# Mutating a minibinder against outer membrane protein W

A phenylalanine ends the chain of outer membrane protein W, a β-barrel protein of Gammaproteobacteria, and the starting design paired its backbone with that very residue. The design was an 88-residue minibinder with an extended N-terminal strand, a proline-rich stretch and a helical body.

Target sequence: MLKNNTQLGLTFGYMVTDNIGVELLAATPFRHKVTLAGQDIATVHQLPPTLMAQYYFGDKQDKLRPYLGVGVNYTTFFDEKFNDYGKSAGLSNLDLKDSWGVAAQAGMDYNLDEHWMLNMSVWWMNIETKTRFDVAGGPSQSIDTRLDPFVFMFGAGYRF

Starting binder sequence: DGHIRAGPPPPGGPPPFFDLEMNILSALTFVRLREAKRNGEDLEEVKREIIRELIPIMRQYLREAPPYMHARIVREFTELIEEVRAVQ

A model of the two together, with the target as the first chain:
């Protein structure tokens, strides 16, 4: 599974107090397809590290610990390119600029024991990028692209 | 206390590059219209052909996108069609 096409959500967290934490999202790069009329014309890779400040409700010994968070997203894009179909249509020089934005999250930990937990969360990230490309027979293009994803995550965690 | 969490990201959501895809479609459309004018083609017939091609593309987006995107998809395609009609 992890050998061929690994997409893994990984976060690192630290509790500053019993109720206040910080969390860094360090997911593996996301690979996106850009399509025209259902046909793939480009690929873009995206790495959106996100740093959150969180408030955890309840007590640290509670079985269920919901939390809310706000933070900052930084997104970088790489390996953006048109495929052969896109190039045959006259498209070239795809470039997406880095983005800074705000982020919000809601989640909960289900504590299995003092070390292990299950976690689920939803994240919203403001991601806007200036996108550029060239068209044969036309002017170079520049457009603001708004992604603003909702990301649903679930997994396991270890508290140390 | 520190902690580490890991899990697979959820499967995909709405088309993340809709704005870029619409801009690409628009750019290609206006290149074609400029070529039609340069070549002395019947511009009104080329417009009709372009609009006829845009409708199934819009339908494809509507089939694939979640319902909350549908108004935006219709709006963007309507705006493009009106821009095509306005070319002189």
């Amino acid at each position: 599974m992890l050998k061929n096409n690994t997409q893994l959500g990984l976060t690192f967290g630290y509790m500053v107090t019993d109720n206040i934490g910080v969390e860094l999202l360090a997911a593996t790069p996301f690979r996106h397809k850009v399509t025209l009329a259902g046909q793939d014309i480009a690929t873009v890779h995206q790495l959106p590290p996100t740093l959150m400040a969180q408030y955890y409700f309840g007590d640290k010994q509670d079985k269920l610990r919901p939390y809310l968070g706000v933070g900052v997203n930084y997104t970088t894009f790489f390996d953006e390119k048109f495929n052969d179909y896109g190039k045959s249509a006259g498209l070239s020089n795809l470039d997406l600029k880095d983005s800074w934005g705000v982020a919000a999250q809601a989640g909960m930990d289900y504590n299995l024991d003092e070390h292990w937990m299950l976690n689920m969360s939803v994240w919203w990230m403001n991601i806007e990028t200036k996108t550029r490309f060239d068209v044969a027979g036309g002017p170079s293009q520049s457009i603001d692209t708004r992604l603003d994803p909702f990301v649903f995550m679930f997994g396991a965690g270890y508290r140390f | 206390d520190g902690h580490i969490r890991a899990g697979p990201p959820p499967p995909g959501g709405p088309p993340p590059f809709f704005d870029l895809e619409m801009n690409i479609l628009s750019a290609l459309t206006f290149v074609r219209l400029r070529e039609a004018k340069r070549n002395g083609e019947d511009l009104e017939e080329v417009k009709r052909e372009i609009i006829r091609e845009l409708i199934p593309i819009m339908r494809q987006y509507l089939r694939e996108a979640p319902p909350y995107m549908h108004a935006r998809i219709v709006r963007e395609f309507t705006e493009l069609i009106e821009e095509v009609r306005a070319v002189q």

All structures and outcomes here were computed from predicted complexes, and none was measured. A script chose the mutations, and each step applied them to the current lead, the best design up to that point. Mutated positions always belong to the binder.

## Step 1: Gly2→Tyr + Phe17→Pro

Gly2→Tyr + Phe17→Pro made the binder less likely to bind, by the model. Gly2, in the first strand, had shared a backbone hydrogen bond with target Phe160. Phe17, in the loop before the first helix, had rested against target His32, Val34, Val44, Leu96 and Leu147.

The variant could not be placed reliably, so its contacts were unknown. Proline is probably too short to cover that largely hydrophobic patch, but the tyrosine may also have contributed. The starting design remained the lead.

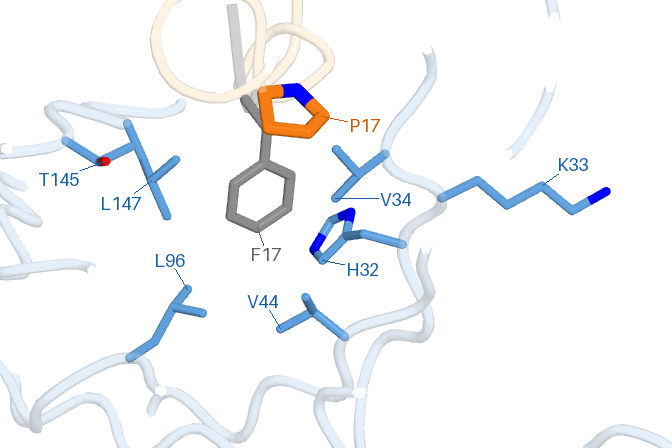
Phe17→Pro, laid onto the earlier design's pose near target His32, Val34, Val44, Leu96 and Leu147, with the old side chain gray, the new one orange and target residues blue. Throughout, dashed lines are the polar contacts of just the one model drawn; some don't hold up in repeat predictions, and the text doesn't count them.

## Step 2: Asp1→Asn

With Asp1→Asn, the modelled likelihood of binding stayed about the same. The binder's first residue kept its backbone hydrogen bond to target Met15, while the asparagine added hydrogen bonding to that backbone and contact with target Tyr14 and Met15. A chain end is often mobile, which may explain why this counted for little. Asp1 stayed.

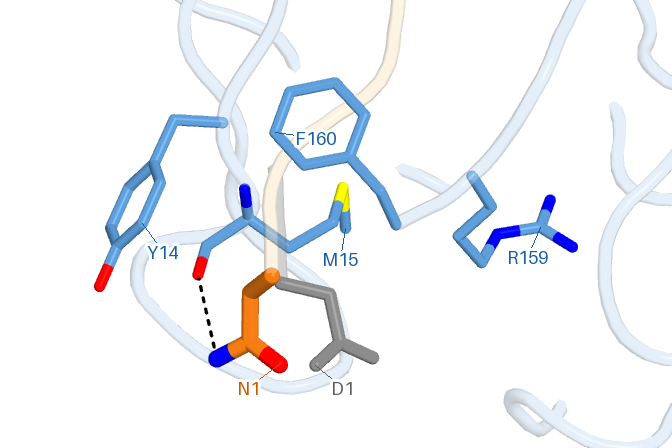
Asp1→Asn beside target Tyr14, Met15, Arg159 and Phe160.

## Step 3: Asn23→Arg

Asn23→Arg gave a design that the model found more likely to bind. In the first helix, Asn23 had lain against target Phe133 and Ile143. Arginine kept these partners, reached target Gln141 and hydrogen-bonded to the backbone of target Ser142.

Its long stem can cover nonpolar surface while its tip donates hydrogen bonds, which seemed to suit this exposed strand. The gain came even though binder Asp19 lost touch with target Thr145 and Arg146. This variant became the current lead.

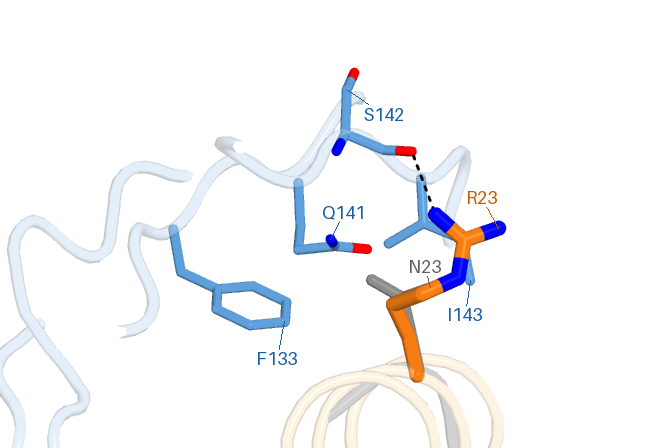
Asn23→Arg with target Phe133, Gln141, Ser142 and Ile143.

## Step 4: Pro9→Ile + Ile24→Asn

Pro9→Ile + Ile24→Asn left the binder far less likely to bind in the prediction. In the loop after the first strand, Pro9 had touched target Gln7. Isoleucine formed a backbone hydrogen bond there and also reached target Gly9, Phe30, Val151 and Met153.

Ile24, in the first helix, had nestled among target Ile41, Phe82, Leu91 and Phe133, whereas asparagine only grazed target Leu36 and Ile143. Binder Leu20 and Arg23 also lost contact with target Phe133. A polar amide facing this oily cluster was the likelier cause, although it was not tested alone. Neither mutation was kept.

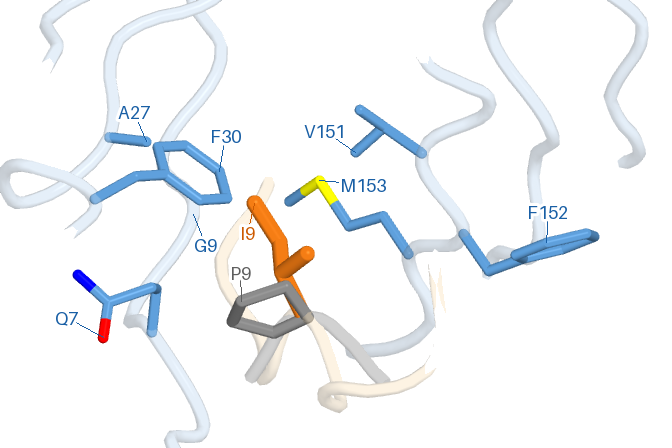
Pro9→Ile among target Gln7, Gly9, Phe30, Val151 and Met153.

## Step 5: Arg5→Lys + Ala27→Gly

After Arg5→Lys + Ala27→Gly, the model rated binding much less likely. From the first strand, Arg5 had formed salt bridges with target Glu23 and Asp109 and hydrogen bonds with target Tyr56 and Tyr67. Lysine retained Asp109 and Tyr56 but lost Glu23 and Tyr67.

In the first helix, Ala27 had sat against target Phe133 and Gln141, and glycine merely brushed target Val135 and Gln141. Glycine also tends to destabilize helices. Either change could have been responsible, and both were discarded.

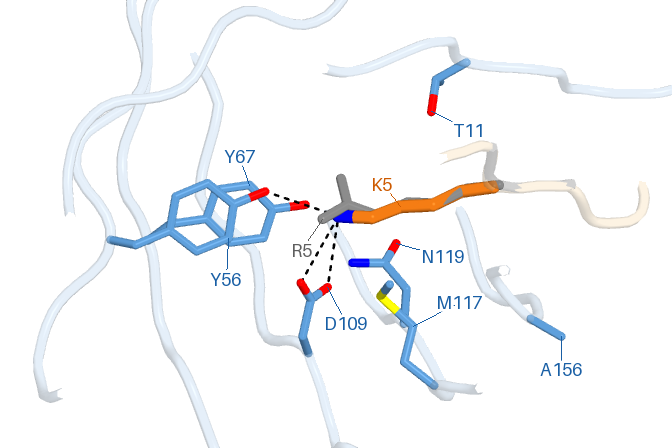
Arg5→Lys near target Thr11, Tyr56, Tyr67, Asp109 and Asn119.

## Step 6: Gly7→Ser + Tyr61→Thr

Gly7→Ser + Tyr61→Thr was about as likely to bind as the current lead, by the model. Serine preserved the first strand's backbone hydrogen bond to target Gly9 and added contact with target Met153 and Phe154. Tyr61, in the second helix, had only skimmed target Thr35, and threonine made no lasting contact. A small addition and the loss of a marginal contact apparently mattered little, and the lead was unchanged.

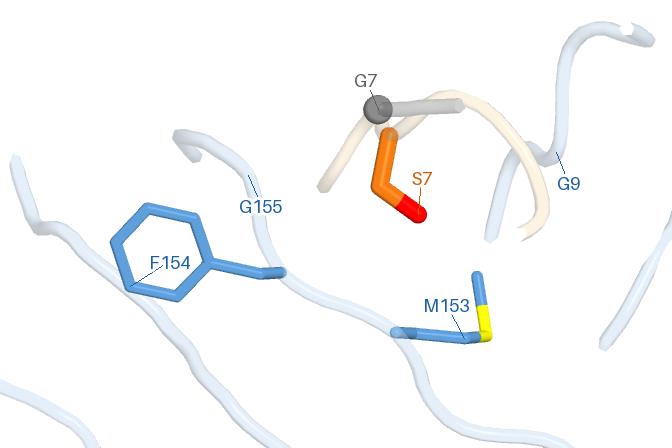
Gly7→Ser beside target Gly9, Met153, Phe154 and Gly155.

## Step 7: Pro10→Met + Phe17→Trp

The model judged the binder carrying Pro10→Met + Phe17→Trp more likely to bind. Pro10, in the second strand, had leaned on target Phe152. Methionine, which has the backbone NH that proline lacks, kept that contact and added a backbone hydrogen bond. Nearby, binder Gly12 paired with target Phe150.

Tryptophan held all of Phe17's partners, extended to target Thr145 and hydrogen-bonded to target His32. Better strand pairing and a larger ring were both plausible sources of the gain. The two mutations entered the current lead together.

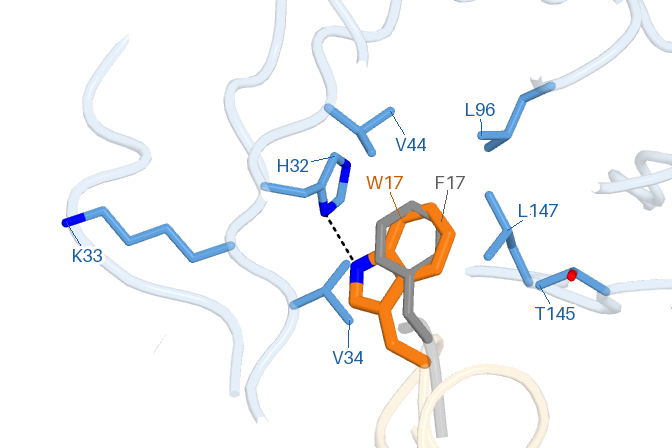
Phe17→Trp among target His32, Val34, Val44, Leu96, Thr145 and Leu147.

## Step 8: Pro9→Ala

Pro9→Ala made the binder neither clearly more nor less likely to bind in the model. Proline now touched target Gln7, Leu8 and Phe30. Alanine kept Phe30, met target Met153 and formed a backbone hydrogen bond with Gln7, while binder Pro8 paired with target Phe154. The contacts did not explain why the extra pairing brought no gain. Pro9 was retained.

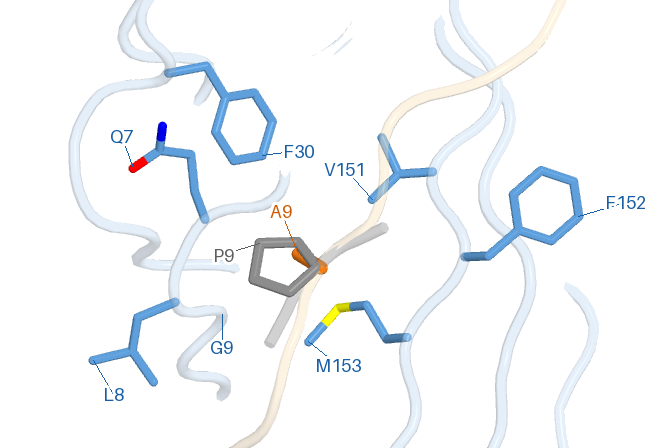
Pro9→Ala near target Gln7, Leu8, Phe30 and Met153.

## Step 9: Glu64→Gly

For Glu64→Gly, the predicted chance of binding was essentially unchanged. Glu64, in the second helix, had touched target Met1, and glycine had no consistent partner. This contact with the tip of the target chain appeared dispensable. The lead stayed as it was.

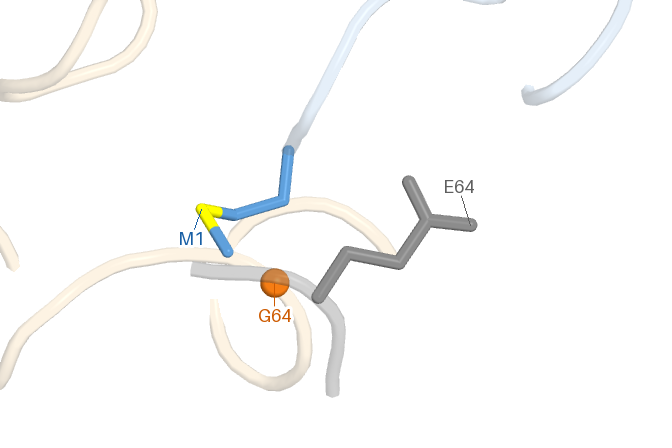
Glu64→Gly next to target Met1.

## Step 10: Arg23→Glu + Tyr61→Arg

Arg23→Glu + Tyr61→Arg was less likely to bind, according to the model. Glutamate still lay against target Phe133 and Ile143 but lost target Gln141 and the hydrogen bond to the backbone of target Ser142. It is shorter than arginine, and its carboxylate cannot donate to a backbone carbonyl.

Arg61 replaced the tyrosine's faint contacts with a hydrogen bond to the backbone of target Thr35. Since that position gained an interaction, position 23 seemed the likelier source of the decline. The pair was set aside.

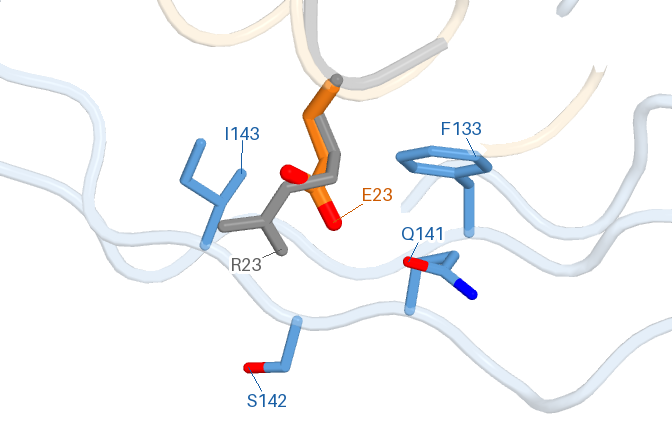
Arg23→Glu with target Phe133, Gln141, Ser142 and Ile143.

## Step 11: Asp1→Phe + Arg23→Glu

By the model, Asp1→Phe + Arg23→Glu produced a design less likely to bind. Phenylalanine simply maintained the backbone hydrogen bond to target Met15. Glutamate again gave up target Gln141 and Ser142, and a new contact between binder Gln60 and target Ala37 did not compensate. The same decline with a different companion mutation strengthened the inference that arginine mattered here. Asp1 and Arg23 remained.

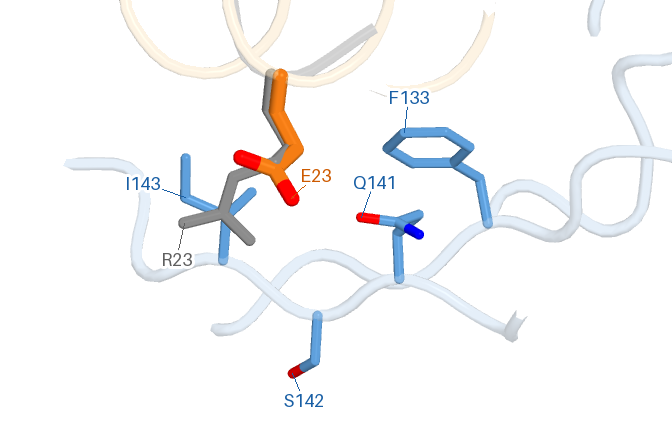
Arg23→Glu facing target Phe133, Gln141, Ser142 and Ile143.

## Step 12: Gly2→Ser + Pro9→Val

Gly2→Ser + Pro9→Val left the computed likelihood of binding roughly level. Serine kept the backbone hydrogen bond to target Phe160. Valine behaved much like alanine, pairing with target Gln7 and touching target Phe30 and Met153. Binder Pro8 again paired with target Phe154, while binder Met10 lost side-chain contact with target Phe152.

The lead did not change. The tolerance of alanine and valine at position 9 pointed further toward Ile24→Asn as the problem in step 4.

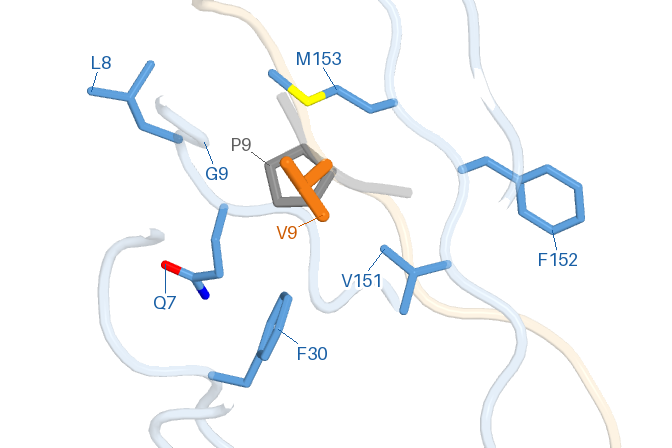
Pro9→Val near target Gln7, Leu8, Phe30 and Met153.

## Step 13: Arg5→Met + Arg34→Trp

With Arg5→Met + Arg34→Trp, the binder was about equally likely to bind, by the model. Methionine kept the backbone hydrogen bond to target Thr11 and lay along target Met117, Asn119 and Gly157, but arginine's salt bridges and bonds to the tyrosines were gone. In the first helix, Trp34 traded a hydrogen bond to the backbone of target Gly137 for contact with target Pro139. Binder Trp17 also lost its hydrogen bond to target His32.

Unless Trp34 masked a loss, the charged network was not essential, so its partial loss was a weak explanation for step 5. Both arginines stayed.

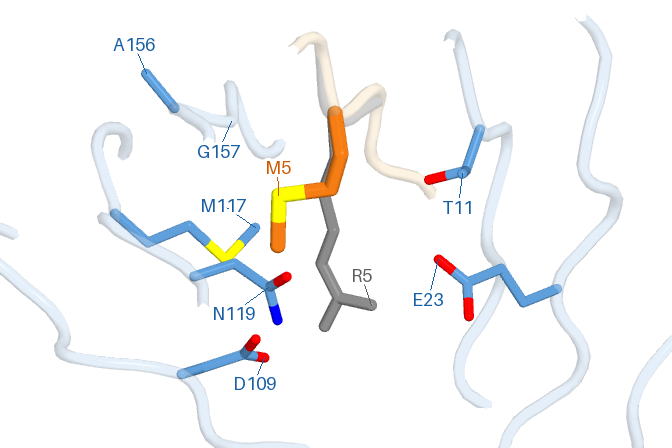
Arg5→Met among target Thr11, Glu23, Asp109, Met117, Asn119 and Gly157.

## Step 14: Arg5→Trp + Gly7→Ser

Arg5→Trp + Gly7→Ser made binding far less likely in the model. Tryptophan hydrogen-bonded to target Thr11 and touched target Met117, Asn119 and Gly157, but the backbone pairing with Thr11 and the salt bridges disappeared. Ser7 lost the bond to target Gly9, and binder Asp1, Ile4 and Ala6 lost theirs to target Met15, Tyr158 and Ala156.

Since serine had been tolerated in step 6, the bulky ring probably pried the strand out of place, though a joint effect remained possible. The variant was dropped.

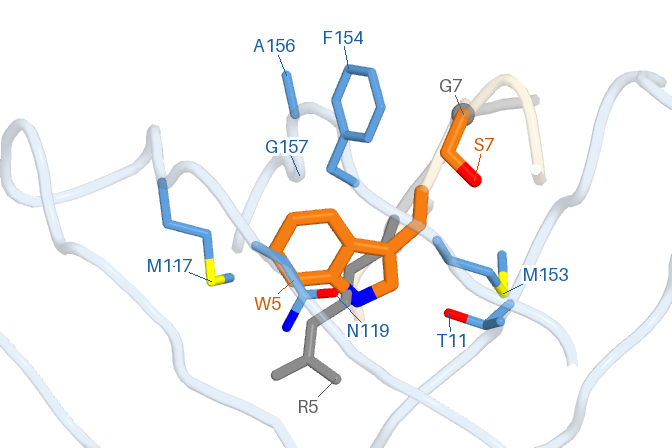
Arg5→Trp + Gly7→Ser with target Thr11, Met117, Asn119, Met153, Phe154 and Gly157.

## Step 15: Pro11→Glu + Gln60→Leu

Pro11→Glu + Gln60→Leu yielded a binder more likely to bind, by the model. Pro11, in the second strand, had made only glancing contacts. Glutamate paired with the backbone of target Lys3, hydrogen-bonded to target Asn5 and His32, and lay against target Phe30 and Pro149. Binder Met10 gained target Leu2 and lost side-chain contact with target Phe152.

In the second helix, leucine settled against target Ala37, which Gln60 had scarcely reached. The richer contacts at position 11 suggested the larger contribution, but the mutations were not separated. Both were carried forward.

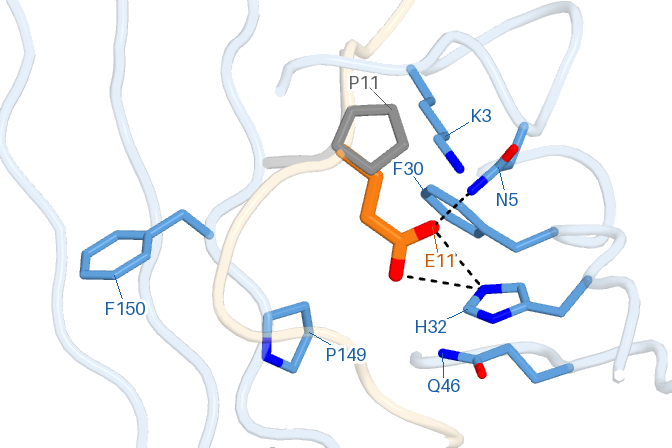
Pro11→Glu among target Lys3, Asn5, Phe30, His32 and Pro149.

## The final design

The best design overall came from step 15 and carried Pro10→Met + Pro11→Glu + Phe17→Trp + Asn23→Arg + Gln60→Leu. By the model it was far more likely to bind than the starting design, and its interface was predicted with confidence.

Final binder sequence: DGHIRAGPPMEGGPPPWFDLEMRILSALTFVRLREAKRNGEDLEEVKREIIRELIPIMRLYLREAPPYMHARIVREFTELIEEVRAVQ

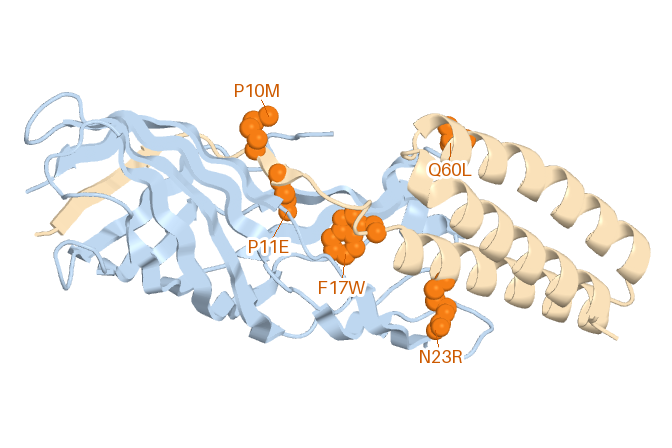
The whole final complex, with the target pale blue, the binder pale orange and the side chains that differ from the start as orange spheres.

## What this target wants from a binder

The predictions favored backbone pairing with the target's first and last strands. Binder residues 1–7 ran between target Gly9–Met15 and Ala156–Phe160, and residues 10–12 continued the pairing with target Lys3, Phe150 and Phe152. Methionine and glutamate at positions 10 and 11 appeared preferable to proline, although each arrived with another mutation. Position 5 accommodated arginine or methionine, both long and flexible, whereas lysine and tryptophan appeared only in much poorer double mutants.

Beyond the strands, the model favored a large aromatic at position 17 against target His32, Val34, Val44, Leu96 and Leu147. It also favored a hydrophobic helix face, with binder Leu20, Ile24 and Ala27 around target Phe133. Arginine at position 23, reaching the backbone of target Ser142, was the only gain traced to a single mutation. Leucine at position 60 may have helped against target Ala37, while positions 1, 9, 61 and 64 accepted some substitutions with little effect.

On this evidence from paired mutations, the predictions argued against a bulky ring at position 5, proline at 17, glutamate at 23, a polar residue at 24 and glycine at 27.